The binder covers a patch of the molybdopterin synthase catalytic subunit from Komagataella where helix, strand and loop residues meet, mixing charged side chains with methionine and aromatic rings. It is a 69-residue minibinder that faces this surface mainly with its second and third helices.

Target sequence: MCDWPIEQEGYTWYGLKNDNIVVFLTYAEIPVQKCIEFVKHGDAGAVIYFGGTTRETFEGREVVHLEYEAHIKMALKTLRNIATNTINSNHSKIHRIVICHRLGVVPKKEESVLIALSSTHRDHGWRAAEEALEDIKKSAEIWKKEQYFKGHSWKGSNDNYLQ

Starting binder: SMAKAIDKMVEALEASGQGKNAAAFLKELKAEGDYETARSAMEFITKHRPLKNAELSLDGDTLTVKPLN

Predicted starting complex, target first:
């Protein structure tokens, strides 16, 4: 099981890391198992995991990879706020949460974004995770560039992080 | 001035209904006097966050807001 990525300027940044909340951006591969293990809690009956992964096709086009760029300070603040609001706004039913995003080139089938949380009951967990994901998509200062093949040449499109 | 550019960017973001968190972030940076971070944030916004009602460009300390409709 991979450990937390080492905080390092230019590569990995933490917005918050305490006993209940971990938020980070990284160029490293997301340590999925570590994130899932972190959120486990004695009062929780469920662990909810969402992994946003690169699909092989999008709108009928073959996707080669996604590339992510962020304004580090803005994105970390936004992700930290989403994570803390998730804990604070669910009547103590959400116990621990991880939100992180990978930057740079993310190959097919690898995670670009992860949400993991633990909840007393599964219904609170699913609802909280879905809301957190919607908030990330609407608000995070992370830009996405898709690279796809059309004909015999590579093409790109730019999306804001509201996708 | 960078302070004026920040104010113009915040106004444009709030008027568009886009980037509410970014606008709040820029206000906080201005209050703290962190103009280096504010410049980098505005450069990122102009590069990657098209507004539906305005075109943004940043040149030095001057933000230009061009209405689209």
């Amino acid at each position: 099981m991979c450990d937390w990525p080492i905080e390092q300027e230019g590569y990995t940044w933490y917005g918050l890391k305490n006993d209940n909340i971990v938020v980070f951006l990284t160029y490293a591969e997301i340590p999925v198992q570590k994130c899932i293990e972190f959120v486990k809690h004695g009062d929780a009956g469920a662990v909810i995991y969402f992994g946003g992964t690169t699909r092989e096709t999008f709108e009928g086009r073959e996707v080669v990879h996604l590339e992510y760029e962020a304004h580090i300070k803005m994105a970390l603040k936004t992700l930290r706020n989403i994570a803390t609001n998730t804990i604070n706004s669910n009547h103590s039913k959400i116990h621990r949460i991880v939100i992180c995003h990978r930057l740079g080139v993310v190959p097919k089938k690898e995670e670009s974004v992860l949400i993991a949380l633990s909840s007393t009951h599964r219904d609170h967990g699913w609802r909280a995770a879905e809301e957190a994901l919607e908030d990330i998509k609407k608000s995070a200062e992370i830009w996405k560039k898709e690279q796809y093949f059309k004909g015999h040449s590579w093409k790109g499109s730019n999306d804001n992080y509201l996708q | 001035s960078m302070a004026k550019a920040i104010d113009k960017m915040v106004e444009a973001l709030e008027a568009s209904g886009q980037g509410k968190n970014a606008a709040a972030f820029l206000k906080e940076l201005k209050a703290e006097g962190d103009y280096e971070t504010a410049r980098s944030a505005m450069e990122f916004i102009t590069k990657h966050r098209p507004l539906k009602n305005a075109e943004l460009s940043l040149d030095g300390d001057t933000l230009t807001v061009k209405p689209l409709n």

All structures and effects on binding here are computed, not measured. Each edit is made to the working design, the best so far, and is kept only if it ranks better.

## Design 1: position 48

Binder His48, in helix 3, hydrogen-bonds to target Glu69 and rests against Trp143. What does changing histidine 48 to arginine do?

Result: The ranking is essentially unchanged, so His48 stays. Arginine contacts both target residues, forming a salt bridge with Glu69, and adds a backbone hydrogen bond with target Asn160. Binder Lys47 loses its own bridge to Glu69, which may cancel the gain.

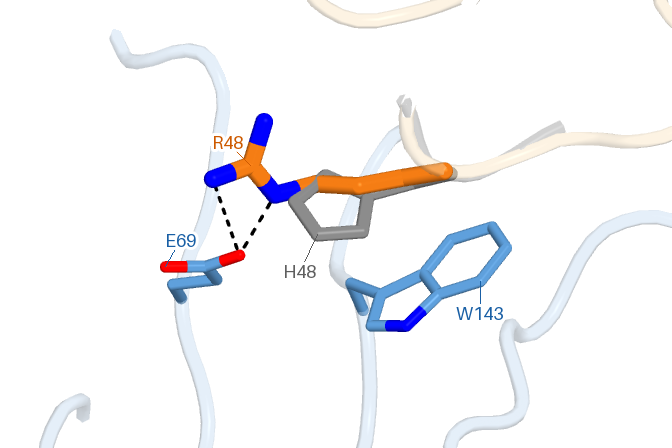
Histidine 48 to arginine, with the old side chain gray, the new one orange, and target Glu69 and Trp143 blue. The close-ups each come from a single predicted structure, whose polar contacts are dashed; the discussion ignores those that don't recur across predictions.

## Design 2: position 28

In helix 2, binder Glu28 forms a salt bridge with target Lys77. Does shortening glutamate 28 to aspartate matter?

Result: The two designs score about level, and Glu28 remains. Aspartate keeps the bridge, suggesting that either length can deliver the charge.

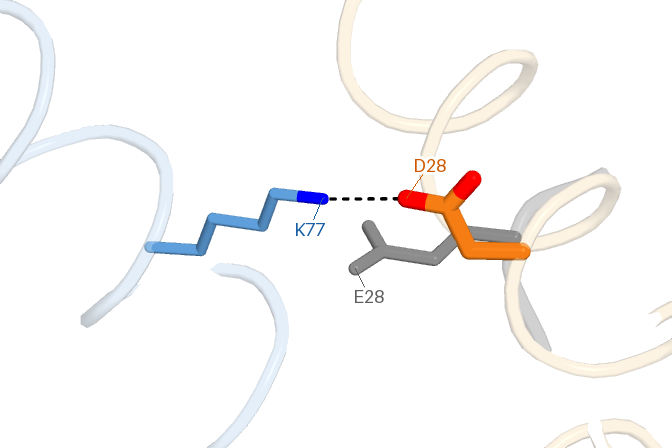
Glutamate 28 to aspartate beside target Lys77.

## Design 3: position 45

Binder Ile45, in helix 3, lies against target Met74. How does isoleucine 45 to methionine fare?

Result: It ranks worse. No reliable bound arrangement emerges, but the stiffer, branched isoleucine may fit Met74 more snugly.

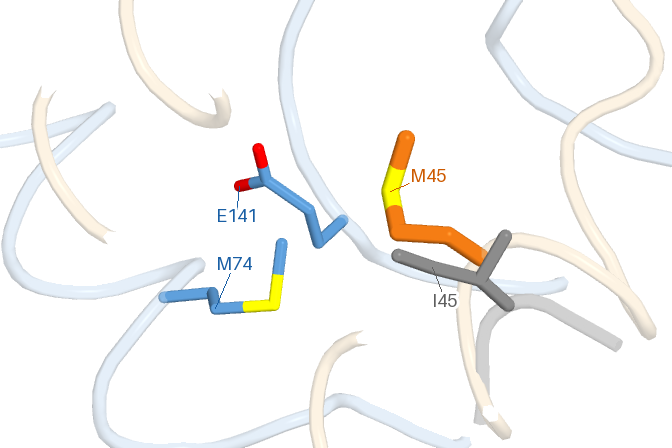
Isoleucine 45 to methionine near target Met74 and Glu141.

## Design 4: position 49

Binder Arg49, in the loop after helix 3, touches target Tyr161. What follows from changing arginine 49 to tyrosine?

Result: The modelled interaction gets stronger, and Tyr49 joins the working design. It settles against target Glu141 and Leu162, where a broad ring probably packs better than a flexible, charged chain. The gain comes although binder Lys47 loses its bridge to target Glu69.

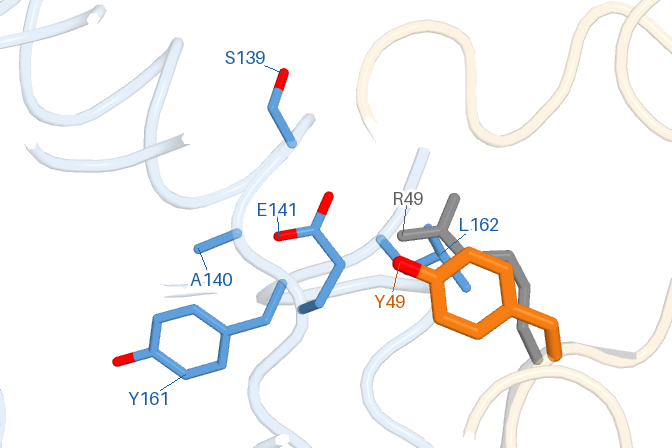
Arginine 49 to tyrosine among target Glu141, Tyr161 and Leu162.

## Design 5: position 47

Binder Lys47, in helix 3, now has no lasting target contact. What if lysine 47 to glutamate reverses its charge?

Result: The ranking hardly moves, so Lys47 stays. Glutamate finds no steady partner either, which likely explains the indifference.

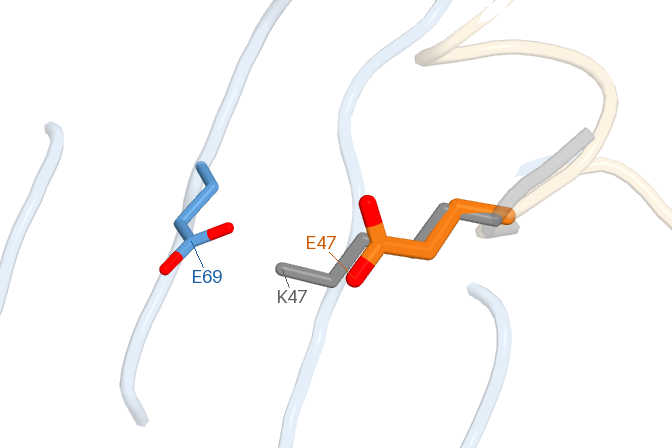
Lysine 47 to glutamate, with target Glu69.

## Design 6: position 28

Binder Glu28 still pairs with target Lys77. How does the nonpolar edit glutamate 28 to isoleucine compare?

Result: It scores below the working design. Isoleucine only grazes Lys77, and binder Ile45 loses contact with target Met74. The missing charge pair is a likely cause.

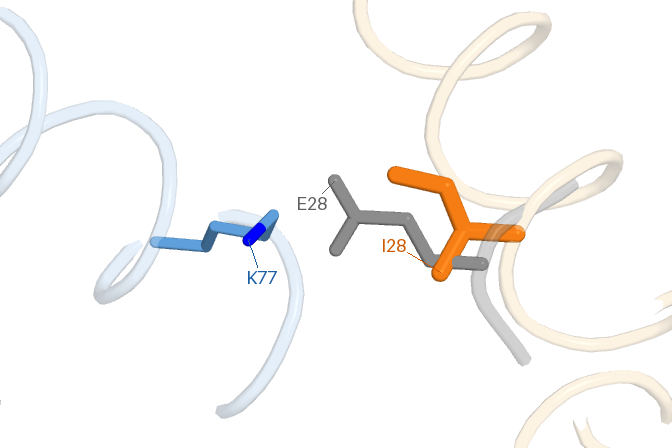
Glutamate 28 to isoleucine beside target Lys77.

## Design 7: position 22

Binder Ala22, in helix 2, lightly brushes target Met74 and Glu141. What comes of enlarging alanine 22 to tyrosine?

Result: The design ranks worse. Its placement on the target is uncertain, perhaps because the ring lacks room.

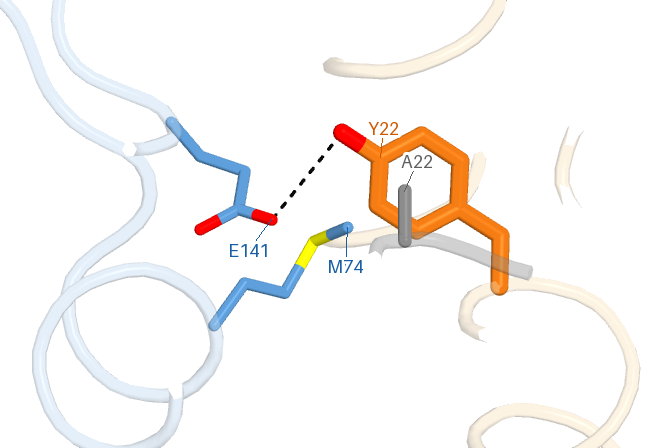
Alanine 22 to tyrosine near target Met74 and Glu141.

## Design 8: position 44

From helix 3, binder Phe44 presses against target Glu69, Ala70, His71 and Glu141. What is the effect of phenylalanine 44 to leucine?

Result: The modelled interaction gets far weaker. There is no dependable structure to inspect, but leucine, though hydrophobic, probably cannot cover the same surface as the flat ring.

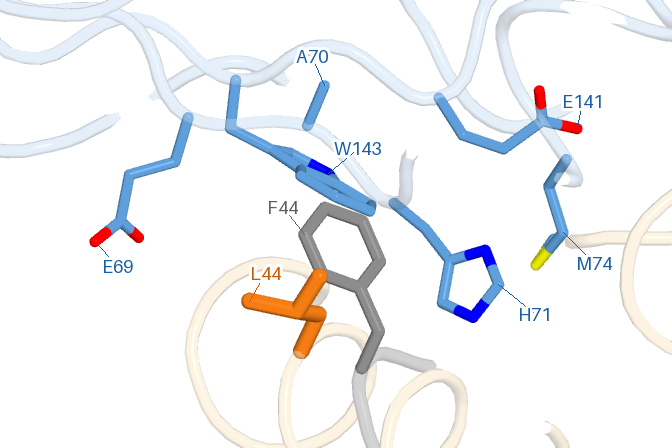
Phenylalanine 44 to leucine among target Glu69, Ala70, His71 and Glu141.

## Design 9: position 37

Binder Thr37, in helix 3, sits against target Lys73. Does threonine 37 to asparagine change the ranking?

Result: Yes, it ranks worse. Asparagine still touches Lys73, and binder Phe25 gains contact with target His71, so the contacts do not explain the drop.

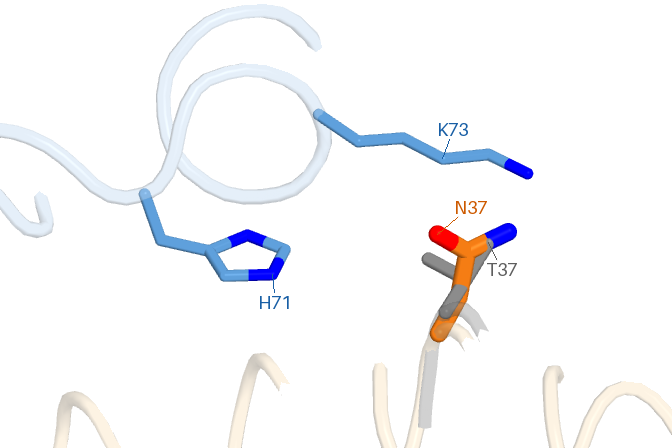
Threonine 37 to asparagine near target His71 and Lys73.

## Design 10: position 28

Binder Glu28 reaches target Lys77 from within a helix. What happens with glutamate 28 to proline?

Result: Proline scores below glutamate. The binder cannot be placed reliably; proline removes the charge and lacks the backbone NH used in helical hydrogen bonds, and either could contribute.

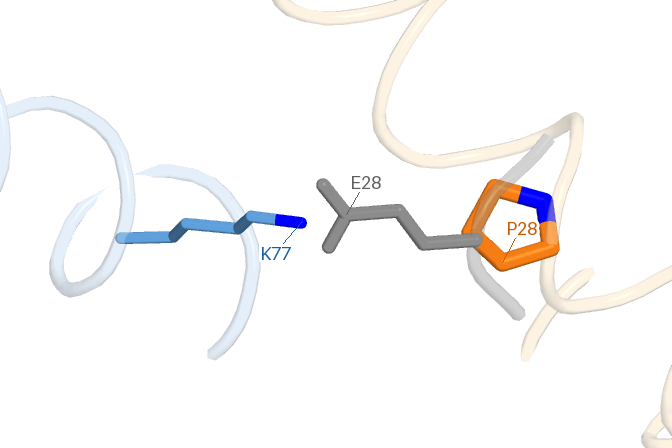
Glutamate 28 to proline beside target Lys77.

## Design 11: position 48

With Tyr49 beside it, binder His48 touches target Trp143 but no longer hydrogen-bonds to Glu69. How does histidine 48 to arginine fare in this setting?

Result: It ranks better, and Arg48 is carried forward. Arginine keeps the Trp143 contact and forms a salt bridge with Glu69, while binder Asn21 loses a hydrogen bond to target Ser139. Unlike in Design 1, binder Lys47 has no bridge to lose, so the new one may be a net gain.

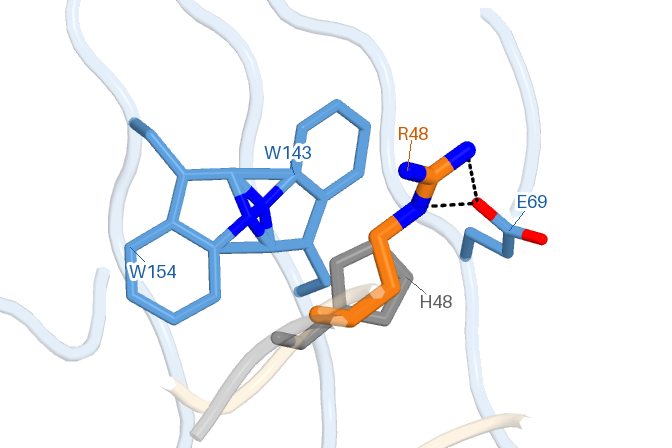
Histidine 48 to arginine, with target Glu69, Trp143 and Trp154.

## Design 12: position 21

Binder Asn21, in helix 2, leans on target Thr78. Where does asparagine 21 to serine rank?

Result: It scores above the working design, and Ser21 is kept. Serine still meets Thr78, and binder Tyr49 gains contact with target Asn160. The smaller side chain may let the binder seat more closely.

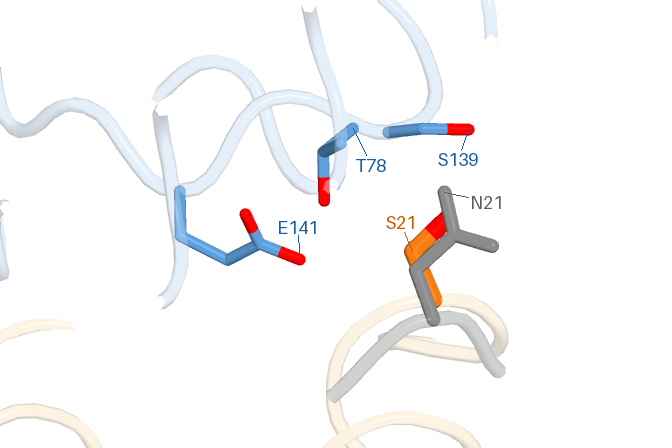
Asparagine 21 to serine near target Thr78, Ser139 and Glu141.

## Design 13: position 22

Binder Ala22 now lies against target Glu141 and makes a backbone hydrogen bond with it. What does alanine 22 to glutamate do?

Result: This design ranks far worse. No trustworthy complex emerges. As with tyrosine, bulk is a plausible problem, here perhaps compounded by repulsion from Glu141.

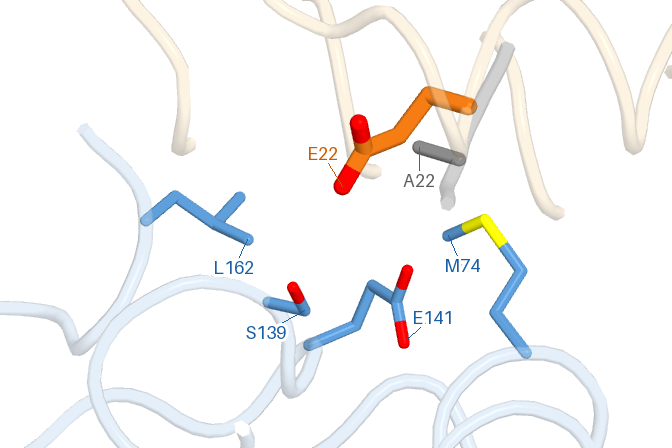
Alanine 22 to glutamate among target Met74, Ser139, Glu141 and Leu162.

## Design 14: position 18

Binder Gln18 sits in a loop without a consistent target partner. Does glutamine 18 to serine make a difference?

Result: The modelled interaction gets weaker. Serine only skims target Lys138, Ser139 and Leu162. Binder Phe25 gains contact with target His71, but binder Tyr49 parts from target Asn160, which might account for the loss.

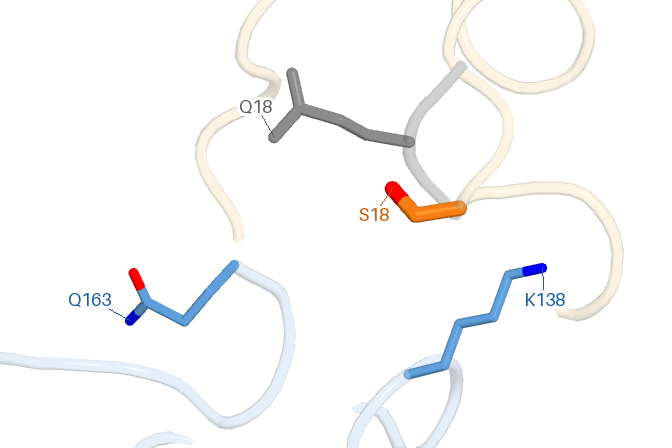
Glutamine 18 to serine, with target Lys138 and Gln163.

## Design 15: position 44

Binder Phe44 still covers target Ala70, His71 and the acidic Glu69 and Glu141. How does phenylalanine 44 to arginine compare?

Result: Arginine scores far below phenylalanine. Its bound geometry is uncertain, but any attraction to the glutamates apparently cannot replace the ring's packing.

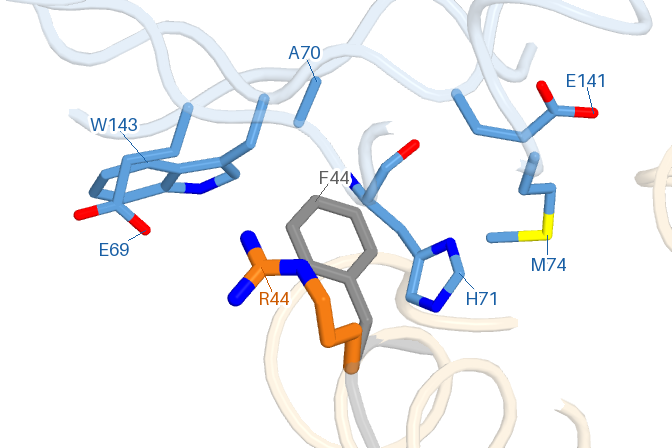
Phenylalanine 44 to arginine, overlaid on the working design's pose, with target Glu69, Ala70, His71 and Glu141.

## Design 16: position 44

Binder Phe44 has those same partners. What about phenylalanine 44 to methionine, a flexible hydrophobic residue?

Result: It ranks far worse. Methionine touches target Glu69, Ala70 and His71 but trades Glu141 for Trp143. Together with leucine and arginine, this suggests that the aromatic shape matters.

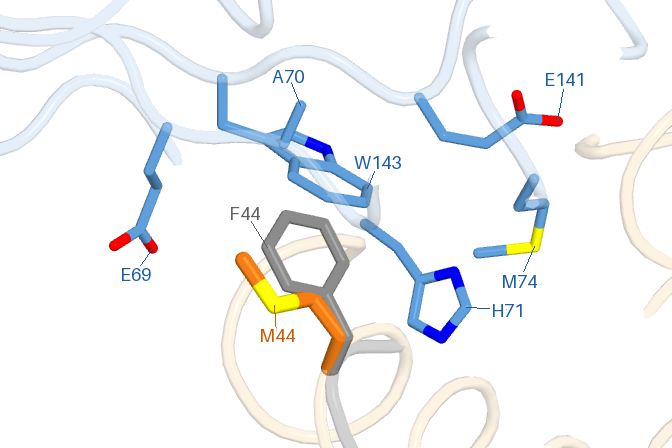
Phenylalanine 44 to methionine among target Glu69, Ala70, His71, Glu141 and Trp143.

## Design 17: position 37

Binder Thr37 now makes only glancing contact with target His71 and Lys73. What follows from threonine 37 to tyrosine?

Result: The modelled interaction gets much weaker, with no reliable placement. Since asparagine also loses ground, this site may prefer a compact side chain.

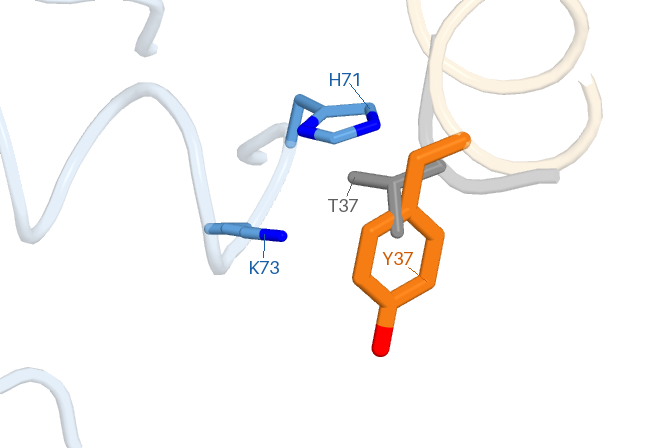
Threonine 37 to tyrosine near target His71 and Lys73.

## What the predictions favor

The best overall is Design 12, which ranks far better than the start. It combines arginine 49 to tyrosine, histidine 48 to arginine and asparagine 21 to serine.

Final binder: SMAKAIDKMVEALEASGQGKSAAAFLKELKAEGDYETARSAMEFITKRYPLKNAELSLDGDTLTVKPLN

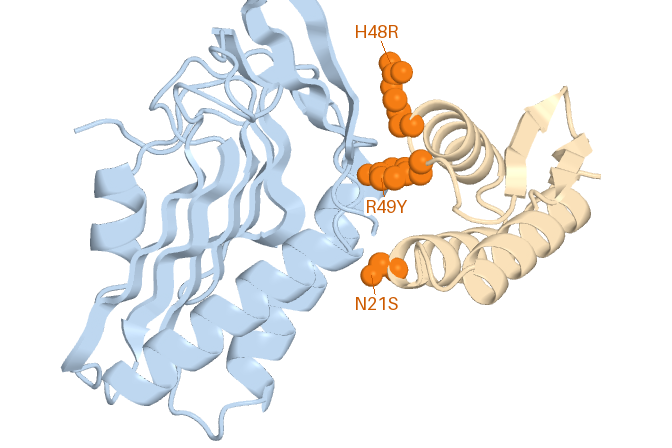
The final complex, with the target pale blue, the binder pale orange and the side chains that differ from the start as orange spheres.

The predictions favor a core with aromatic Phe44 against target Glu69, Ala70, His71 and Glu141, and branched Ile45 on target Met74. Binder Phe25 contacts target Lys73, Met74 and Lys77, while binder Ser40 and the Ala41 backbone hydrogen-bond to target His71, though no edit tests these three positions.

Around that core, they favor an acidic residue at binder position 28 for target Lys77, tyrosine at 49 for target Glu141, Asn160 and Leu162, and, with that tyrosine present, arginine at 48 for target Glu69 and Trp143. Compact residues score best at Ser21, Ala22 and Thr37, while position 47 tolerates either charge once Tyr49 is in place. The edits to avoid are those that remove the ring at 44, add bulk at 22 or 37, lose the acid at 28, put methionine at 45 or shorten Gln18 to serine.